Scientist: The target is an HTH merR-type domain-containing protein from unclassified Candidatus Omnitrophota, possibly just one domain of it: MDDNLVSIEQLAKMLGVSTATINYYTNLGLFKVTDRRGNARLYQKDIAKKLHEQIRQLRKQGYSLRVIQERLDKGYSI

The starting binder is a nanobody: QVQLQESGGGLVQAGGSLRLSCAASGNIISSNLNGWYRQAPGKEREFVAAIFSGGSTLYADSVKGRFTISRDNAKNTVYLQMNSLKPEDTAVYYCASGNFKYWGQGTQVTVSS

Predicted starting complex, target first:
């Protein structure tokens, strides 16, 4: 259970992005804060990794983050 | 206090199907991230599938195309339809709900060759 939870810093390192990018995706609802440990936000690494892969693929196809967000809100598989 | 109750596990032949259910005692399915994990003996717990509050789904590559996660918000229940089962799908399957804050006790799925 806890061995799959990572901090924003760990997640940023795993995905090769800045913590600012993780925060931005979280604010858009593309990433979900799974748990908290004190003041630290924790993410499920398997979910975030898979989401990031799908986001990158859609971005390569020319979709904006706004369009990707709308697909998630409408229940499309990504 | 939220309780999760899994059902639908059992023994099935390879190529067969099972449907797992996870009923939550509280109204936590519709507005949260919910999902399924599994753990085979001697292996790490691995992600299987997730469904977001908006209805979007994610799958592990090993089950994509064979498993379908769904939910019934009125029944406060999450489902995992497992088709074309393989012996390597043998594991204890765990329901996770409420943004993975709550976990069930697990249900055994055994796929015989």
């Amino acid at each position: 259970m806890d061995d799959n939870l990572v901090s924003i810093e760990q997640l940023a390192k795993m995905l090769g992005v800045s913590t600012a990018t993780i925060n931005y995706y979280t604010n858009l609802g593309l990433f979900k804060v799974t748990d908290r440990r004190g003041n630290a936000r924790l993410y499920q690494k398997d979910i975030a990794k898979k989401l990031h892969e799908q986001i990158r693929q859609l971005r390569k196809q020319g979709y904006s983050l706004r369009v990707i967000q709308e697909r998630l809100d409408k229940g499309y598989s990504i | 206090q939220v309780q999760l109750q899994e059902s639908g596990g059992g023994l099935v032949q390879a190529g067969g199907s099972l449907r797992l259910s996870c009923a939550a005692s509280g109204n936590i399915i519709s507005s949260n991230l919910n999902g399924w994990y599994r753990q085979a003996p001697g292996k790490e717990r691995e992600f299987v599938a997730a469904i977001f509050s908006g209805g979007s789904t994610l799958y592990a590559d090993s089950v994509k195309g064979r498993f379908t996660i769904s939910r019934d918000n009125a029944k406060n229940t999450v489902y995992l339809q497992m088709n074309s089962l393989k012996p390597e799908d043998t594991a204890v399957y765990y329901c996770a709900s409420g943004n993975f804050k709550y976990w069930g006790q697990g249900t055994q799925v055994t796929v015989s060759s």

Where does it sit?

Colleague: Against the target's helical residues D46, I47, K50, L51 and L72, strand residue Q44, and loops containing M1, G75 and Y76. The binder contributes F52, S56 and L58 from CDR2, F100 from CDR3, and framework residues Y37, F47, D61 and W103, numbered sequentially along the chain. All the structures and outcomes here come from computation, with no experiment to confirm them.

Scientist: The first design mutates the binder with S56D and L58D. What happens?

Colleague: Computed binding goes down, and no reliable pose emerges. In the starting design, S56 hydrogen-bonds to the target's backbone at L72 and Y76, while L58 rests against its I47, K50 and L51. Negative charges may suit neither setting, though the two effects can't be separated.

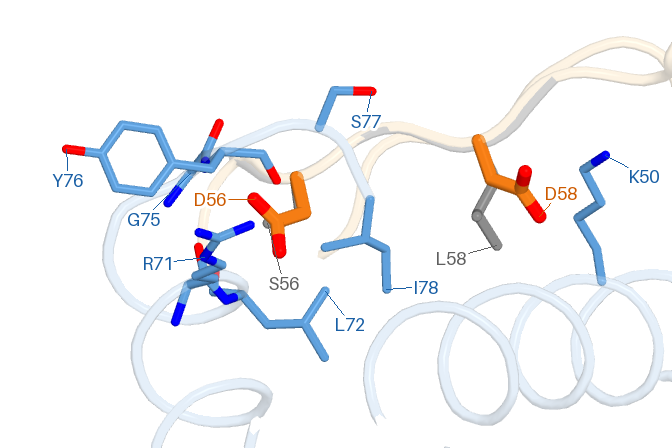
S56D and L58D laid onto the earlier pose near target K50, L72 and Y76, with old side chains gray, new ones orange and target residues blue. Here and below, any dashes link polar atoms that lie close in one sampled model; the text follows the consensus of the predictions, so the two can differ.

Scientist: What about A50I with G54P?

Colleague: That pair lowers computed binding and leaves the pose uncertain. Binder A50 only grazes target I47, and G54 skims the target from L72 to G75. Such light contacts explain little, although proline could strain CDR2.

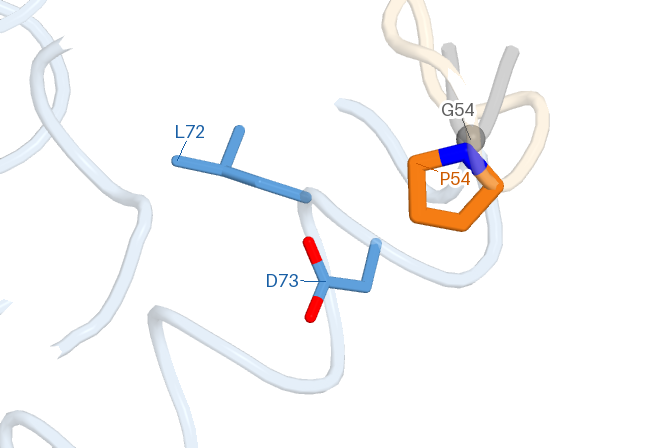
G54P beside target L72 and D73.

Scientist: And L58Y with N99Q?

Colleague: Computed binding goes down, without a dependable pose. Tyrosine may be too bulky for the leucine's place by target I47 and L51. But N99, in CDR3 at the edge of target V33 and T34, also grows longer, so either could matter.

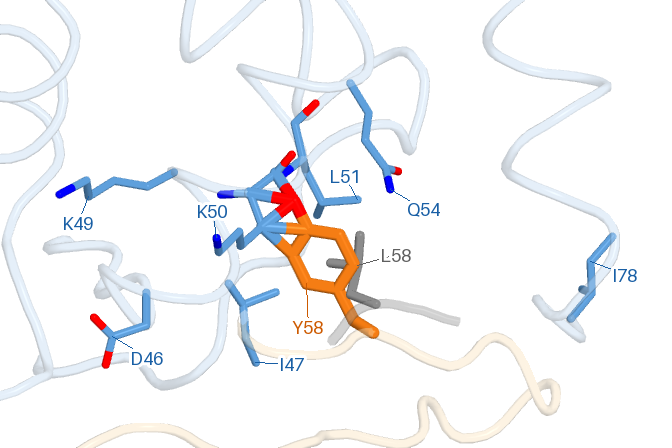
L58Y among target I47, K50, L51 and Q54.

Scientist: Suppose L58G is the only mutation.

Colleague: Alone, it brings computed binding down, and the nanobody can't be placed with confidence. Glycine has no side chain to cover target I47, K50 and L51, which suggests that this greasy contact helps seat the binder.

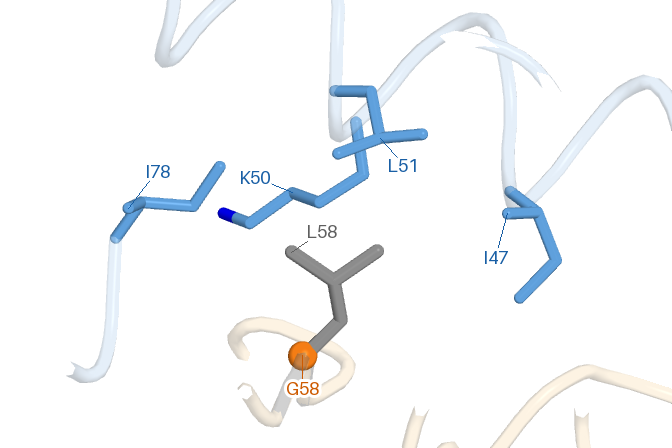
L58G laid onto the earlier pose by target I47, K50 and L51.

Scientist: How does G54K with L58Q fare?

Colleague: Down goes computed binding, with the pose in doubt. Glutamine brings a polar amide to the leucine's largely nonpolar surroundings, a plausible cost. The lysine replaces a glycine near target D73, and its own effect is unknown.

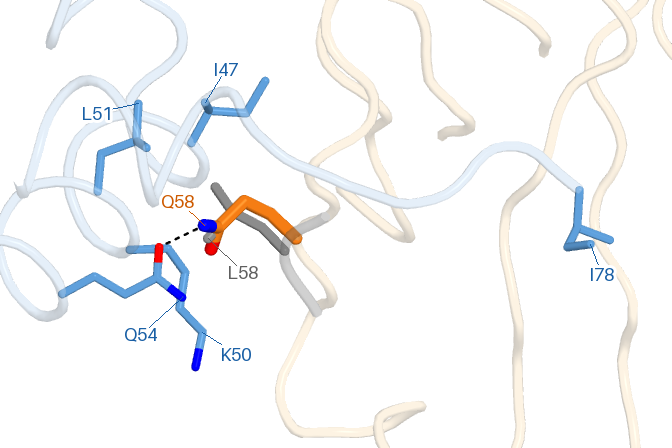
L58Q near target I47, K50 and L51.

Scientist: And L58S by itself?

Colleague: Computed binding drops, and no trustworthy pose appears. Serine is short and polar, so it probably can't replace leucine's packing against target I47 and L51.

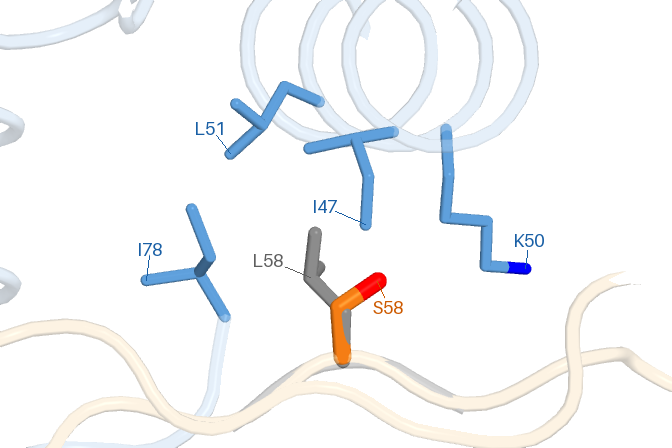
L58S laid onto the earlier pose, facing target I47, K50 and L51.

Scientist: What does L58Y do alongside N99P?

Colleague: It takes computed binding down, and the placement is unreliable. Besides the larger ring at binder position 58, proline removes a backbone NH and stiffens CDR3 near target V33 and T34. Either might interfere.

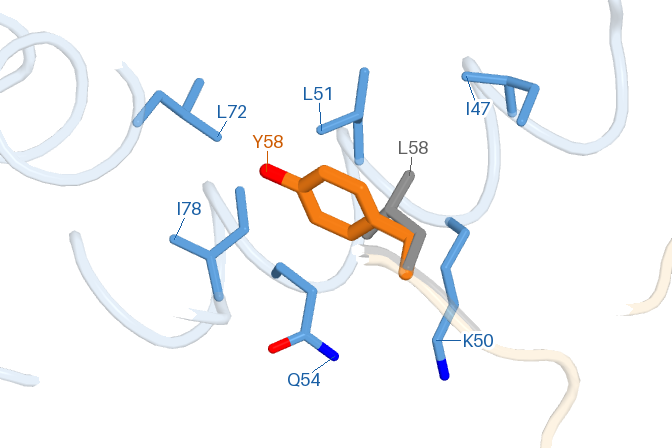
L58Y laid onto the earlier pose near target I47, L51 and I78.

Scientist: And S53G with L58Y?

Colleague: Computed binding falls, with no clear pose. Binder S53, in CDR2, has only a glancing contact with target K32 to lose. Tyrosine has now accompanied three different mutations with the same result, which casts suspicion on it without isolating it.

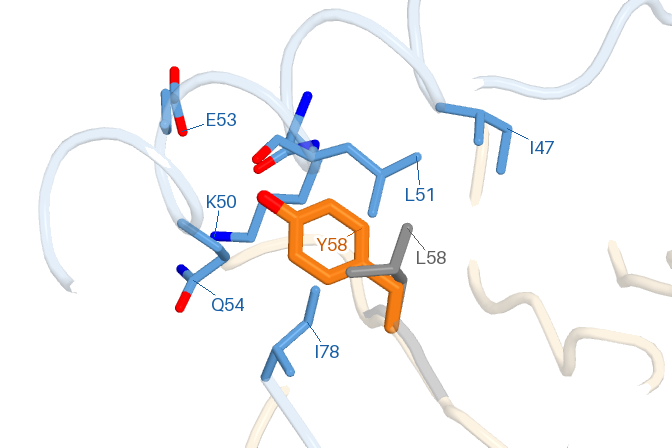
L58Y laid onto the earlier pose beside target K50, L51 and Q54.

Scientist: What comes of S56D with F100H?

Colleague: The result is lower computed binding and an unsettled pose. Aspartate may be repelled by backbone carbonyls around target L72 and Y76, while histidine offers a smaller, more polar ring where F100 lies against target Q44 and I47. The starting design is still the running best.

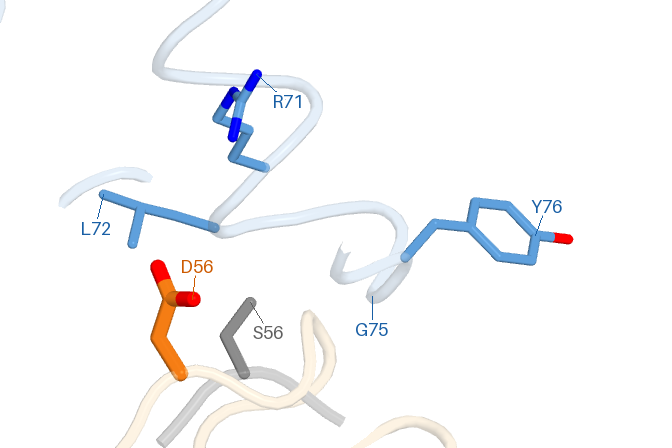
S56D next to target L72, G75 and Y76.

Scientist: How about S56G with T57H?

Colleague: Computed binding goes up sharply, making this the running best. Binder G56 gives up serine's contacts for a backbone-to-backbone hydrogen bond with target L72. At position 57, threonine only brushed target S77 and I78; histidine lies against S77, and its backbone pairs with those of Y76 and I78.

Binder F52 also reaches target L72, L58 reaches I78, and N99 meets K32, while binder F47 leaves D46. Glycine may let CDR2 settle along the target's tail like an added strand, but the mutations share the credit.

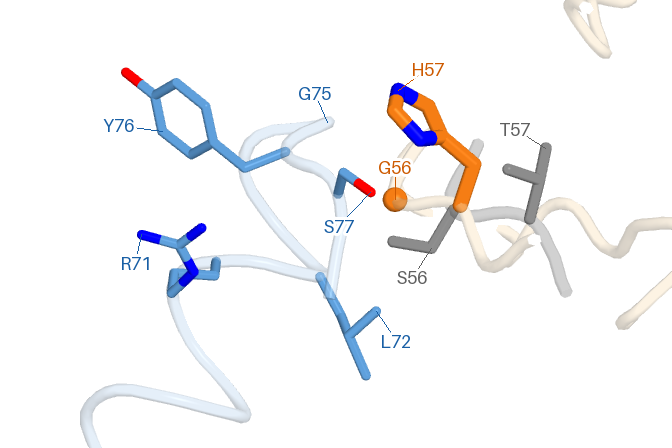
S56G and T57H along target L72, Y76 and S77.

Scientist: On that running best, what does N99K do?

Colleague: Computed binding goes down steeply, and confidence in the pose is lost. By now binder N99 lies against target K32 and hydrogen-bonds with V33 and T34. A longer, positive side chain probably disrupts that fit and may repel K32. The asparagine stays.

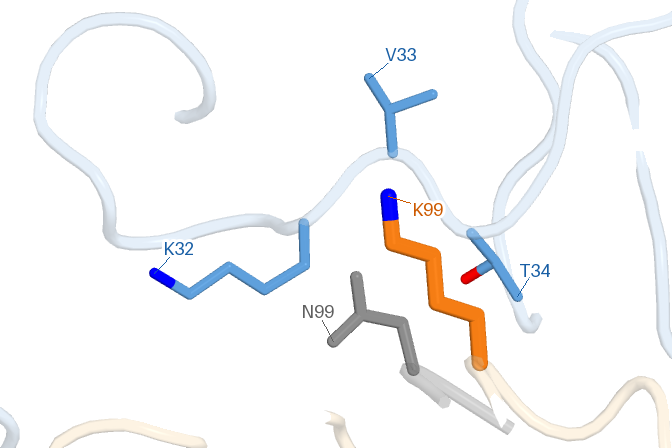
N99K by target K32, V33 and T34.

Scientist: And K101L?

Colleague: Computed binding holds about level. Binder K101, in CDR3, forms a salt bridge with target D35. Leucine trades that for packing on T34 and D35, and binder Y37 gains a hydrogen bond to the backbone of target I47. The salt bridge seems replaceable, but the running best keeps lysine.

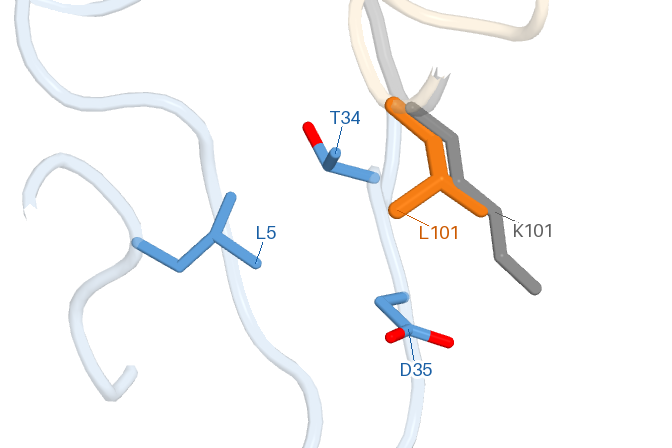
K101L near target T34 and D35.

Scientist: What happens with F52W and G54R?

Colleague: Together they send computed binding up, and both carry forward. Tryptophan keeps phenylalanine's packing on target L51 and L72 and adds hydrogen bonding to the backbone at G29 and L30, which its ring NH makes possible. Arginine leans on target D73, which glycine scarcely reached.

Binder Y37 switches its hydrogen bond from target Q44 to the I47 backbone, and H57 gains packing on Y76. Binder L58 leaves target L51, and D61 loses its salt bridge to K50. The new CDR2 contacts plausibly outweigh those losses, though neither mutation is tried alone.

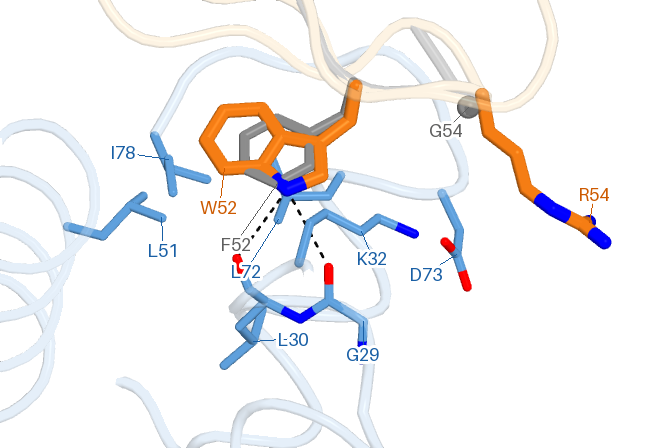
F52W and G54R with target G29, L30, L51, L72 and D73.

Scientist: What about S53D?

Colleague: Computed binding goes up, and this becomes the running best. Where serine hardly met target K32, aspartate forms a salt bridge with it, and neighbouring binder W52 now also reaches target I78. With only one mutation, the gain belongs to it, probably through the pairing of opposite charges.

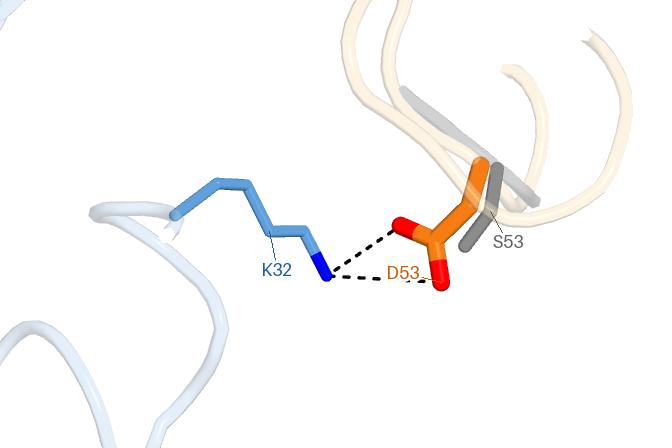
S53D facing target K32.

Scientist: And D53W with K101R?

Colleague: With those, computed binding goes down, so neither is kept. Arginine preserves lysine's contacts with target T34 and D35, including the salt bridge. Tryptophan lies against target G29 and K32 but forfeits aspartate's charge pair. Binder L33 also loses target K32, and W52 its bond to L30, although H57 gains one to the S77 backbone. Position 53 looks the likelier cause, but that is an inference.

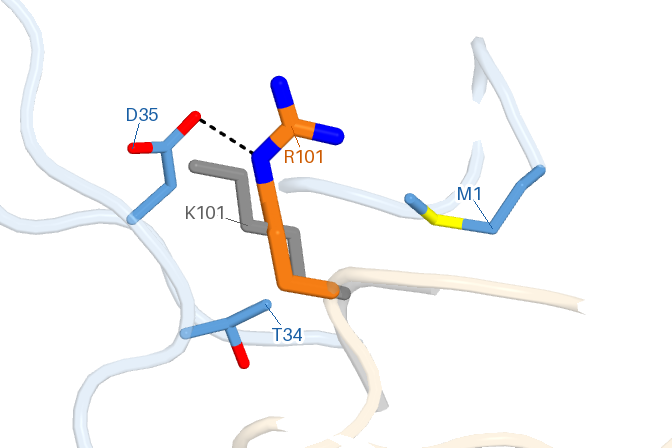
K101R near target T34 and D35.

Scientist: How do G56S and L58I fare?

Colleague: Computed binding goes down by a large margin, and the running best stands. Serine still hydrogen-bonds to the backbone of target L72, but binder H57 loses both backbone bonds to Y76 and I78, and W52 its bond to L30. Isoleucine keeps target K50 and Q54 while exchanging I78 for L51, and binder D61 regains its salt bridge to K50. A side chain at 56, the earlier branching of isoleucine, or both may displace CDR2 from the target's tail.

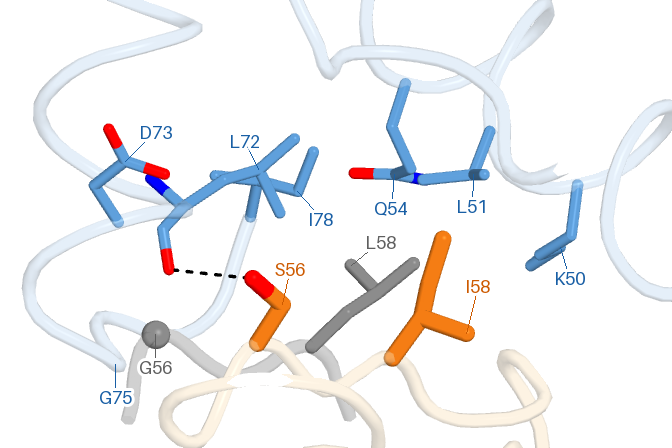
G56S and L58I near target K50, L51, Q54, L72 and I78.

Scientist: Which design is best overall?

Colleague: The one carrying F52W, S53D, G54R, S56G and T57H. Its computed binding is far above the start's, with a confidently predicted interface: QVQLQESGGGLVQAGGSLRLSCAASGNIISSNLNGWYRQAPGKEREFVAAIWDRGGHLYADSVKGRFTISRDNAKNTVYLQMNSLKPEDTAVYYCASGNFKYWGQGTQVTVSS

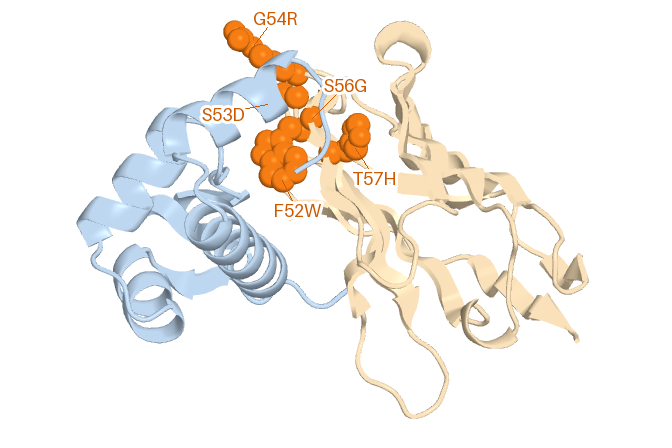
The final complex, target pale blue and binder pale orange, with side chains that differ from the start as orange spheres.

Scientist: So what does this target want from a binder?

Colleague: The predictions favor a CDR2 that pairs with the target's backbone at L72, Y76 and I78, achieved here with glycine at 56 and histidine at 57. They favor tryptophan at 52, covering target L51, L72 and I78 while hydrogen-bonding to G29 and L30. Leucine suits 58, finally against target K50, Q54 and I78; every design replacing it lowers computed binding.

Around these, binder D53 pairs with target K32, R54 with D73, and framework R45 with D46, while binder F47 covers target I47 and K50. In CDR3, the predictions favor N99 against target K32 to T34 and retain F100 against Q44 and I47, whereas 101 accepts lysine or leucine. They argue against shrinking binder position 58 or putting lysine at 99 and, less certainly because those mutations come in pairs, against aspartate at 56, tyrosine at 58 or tryptophan at 53.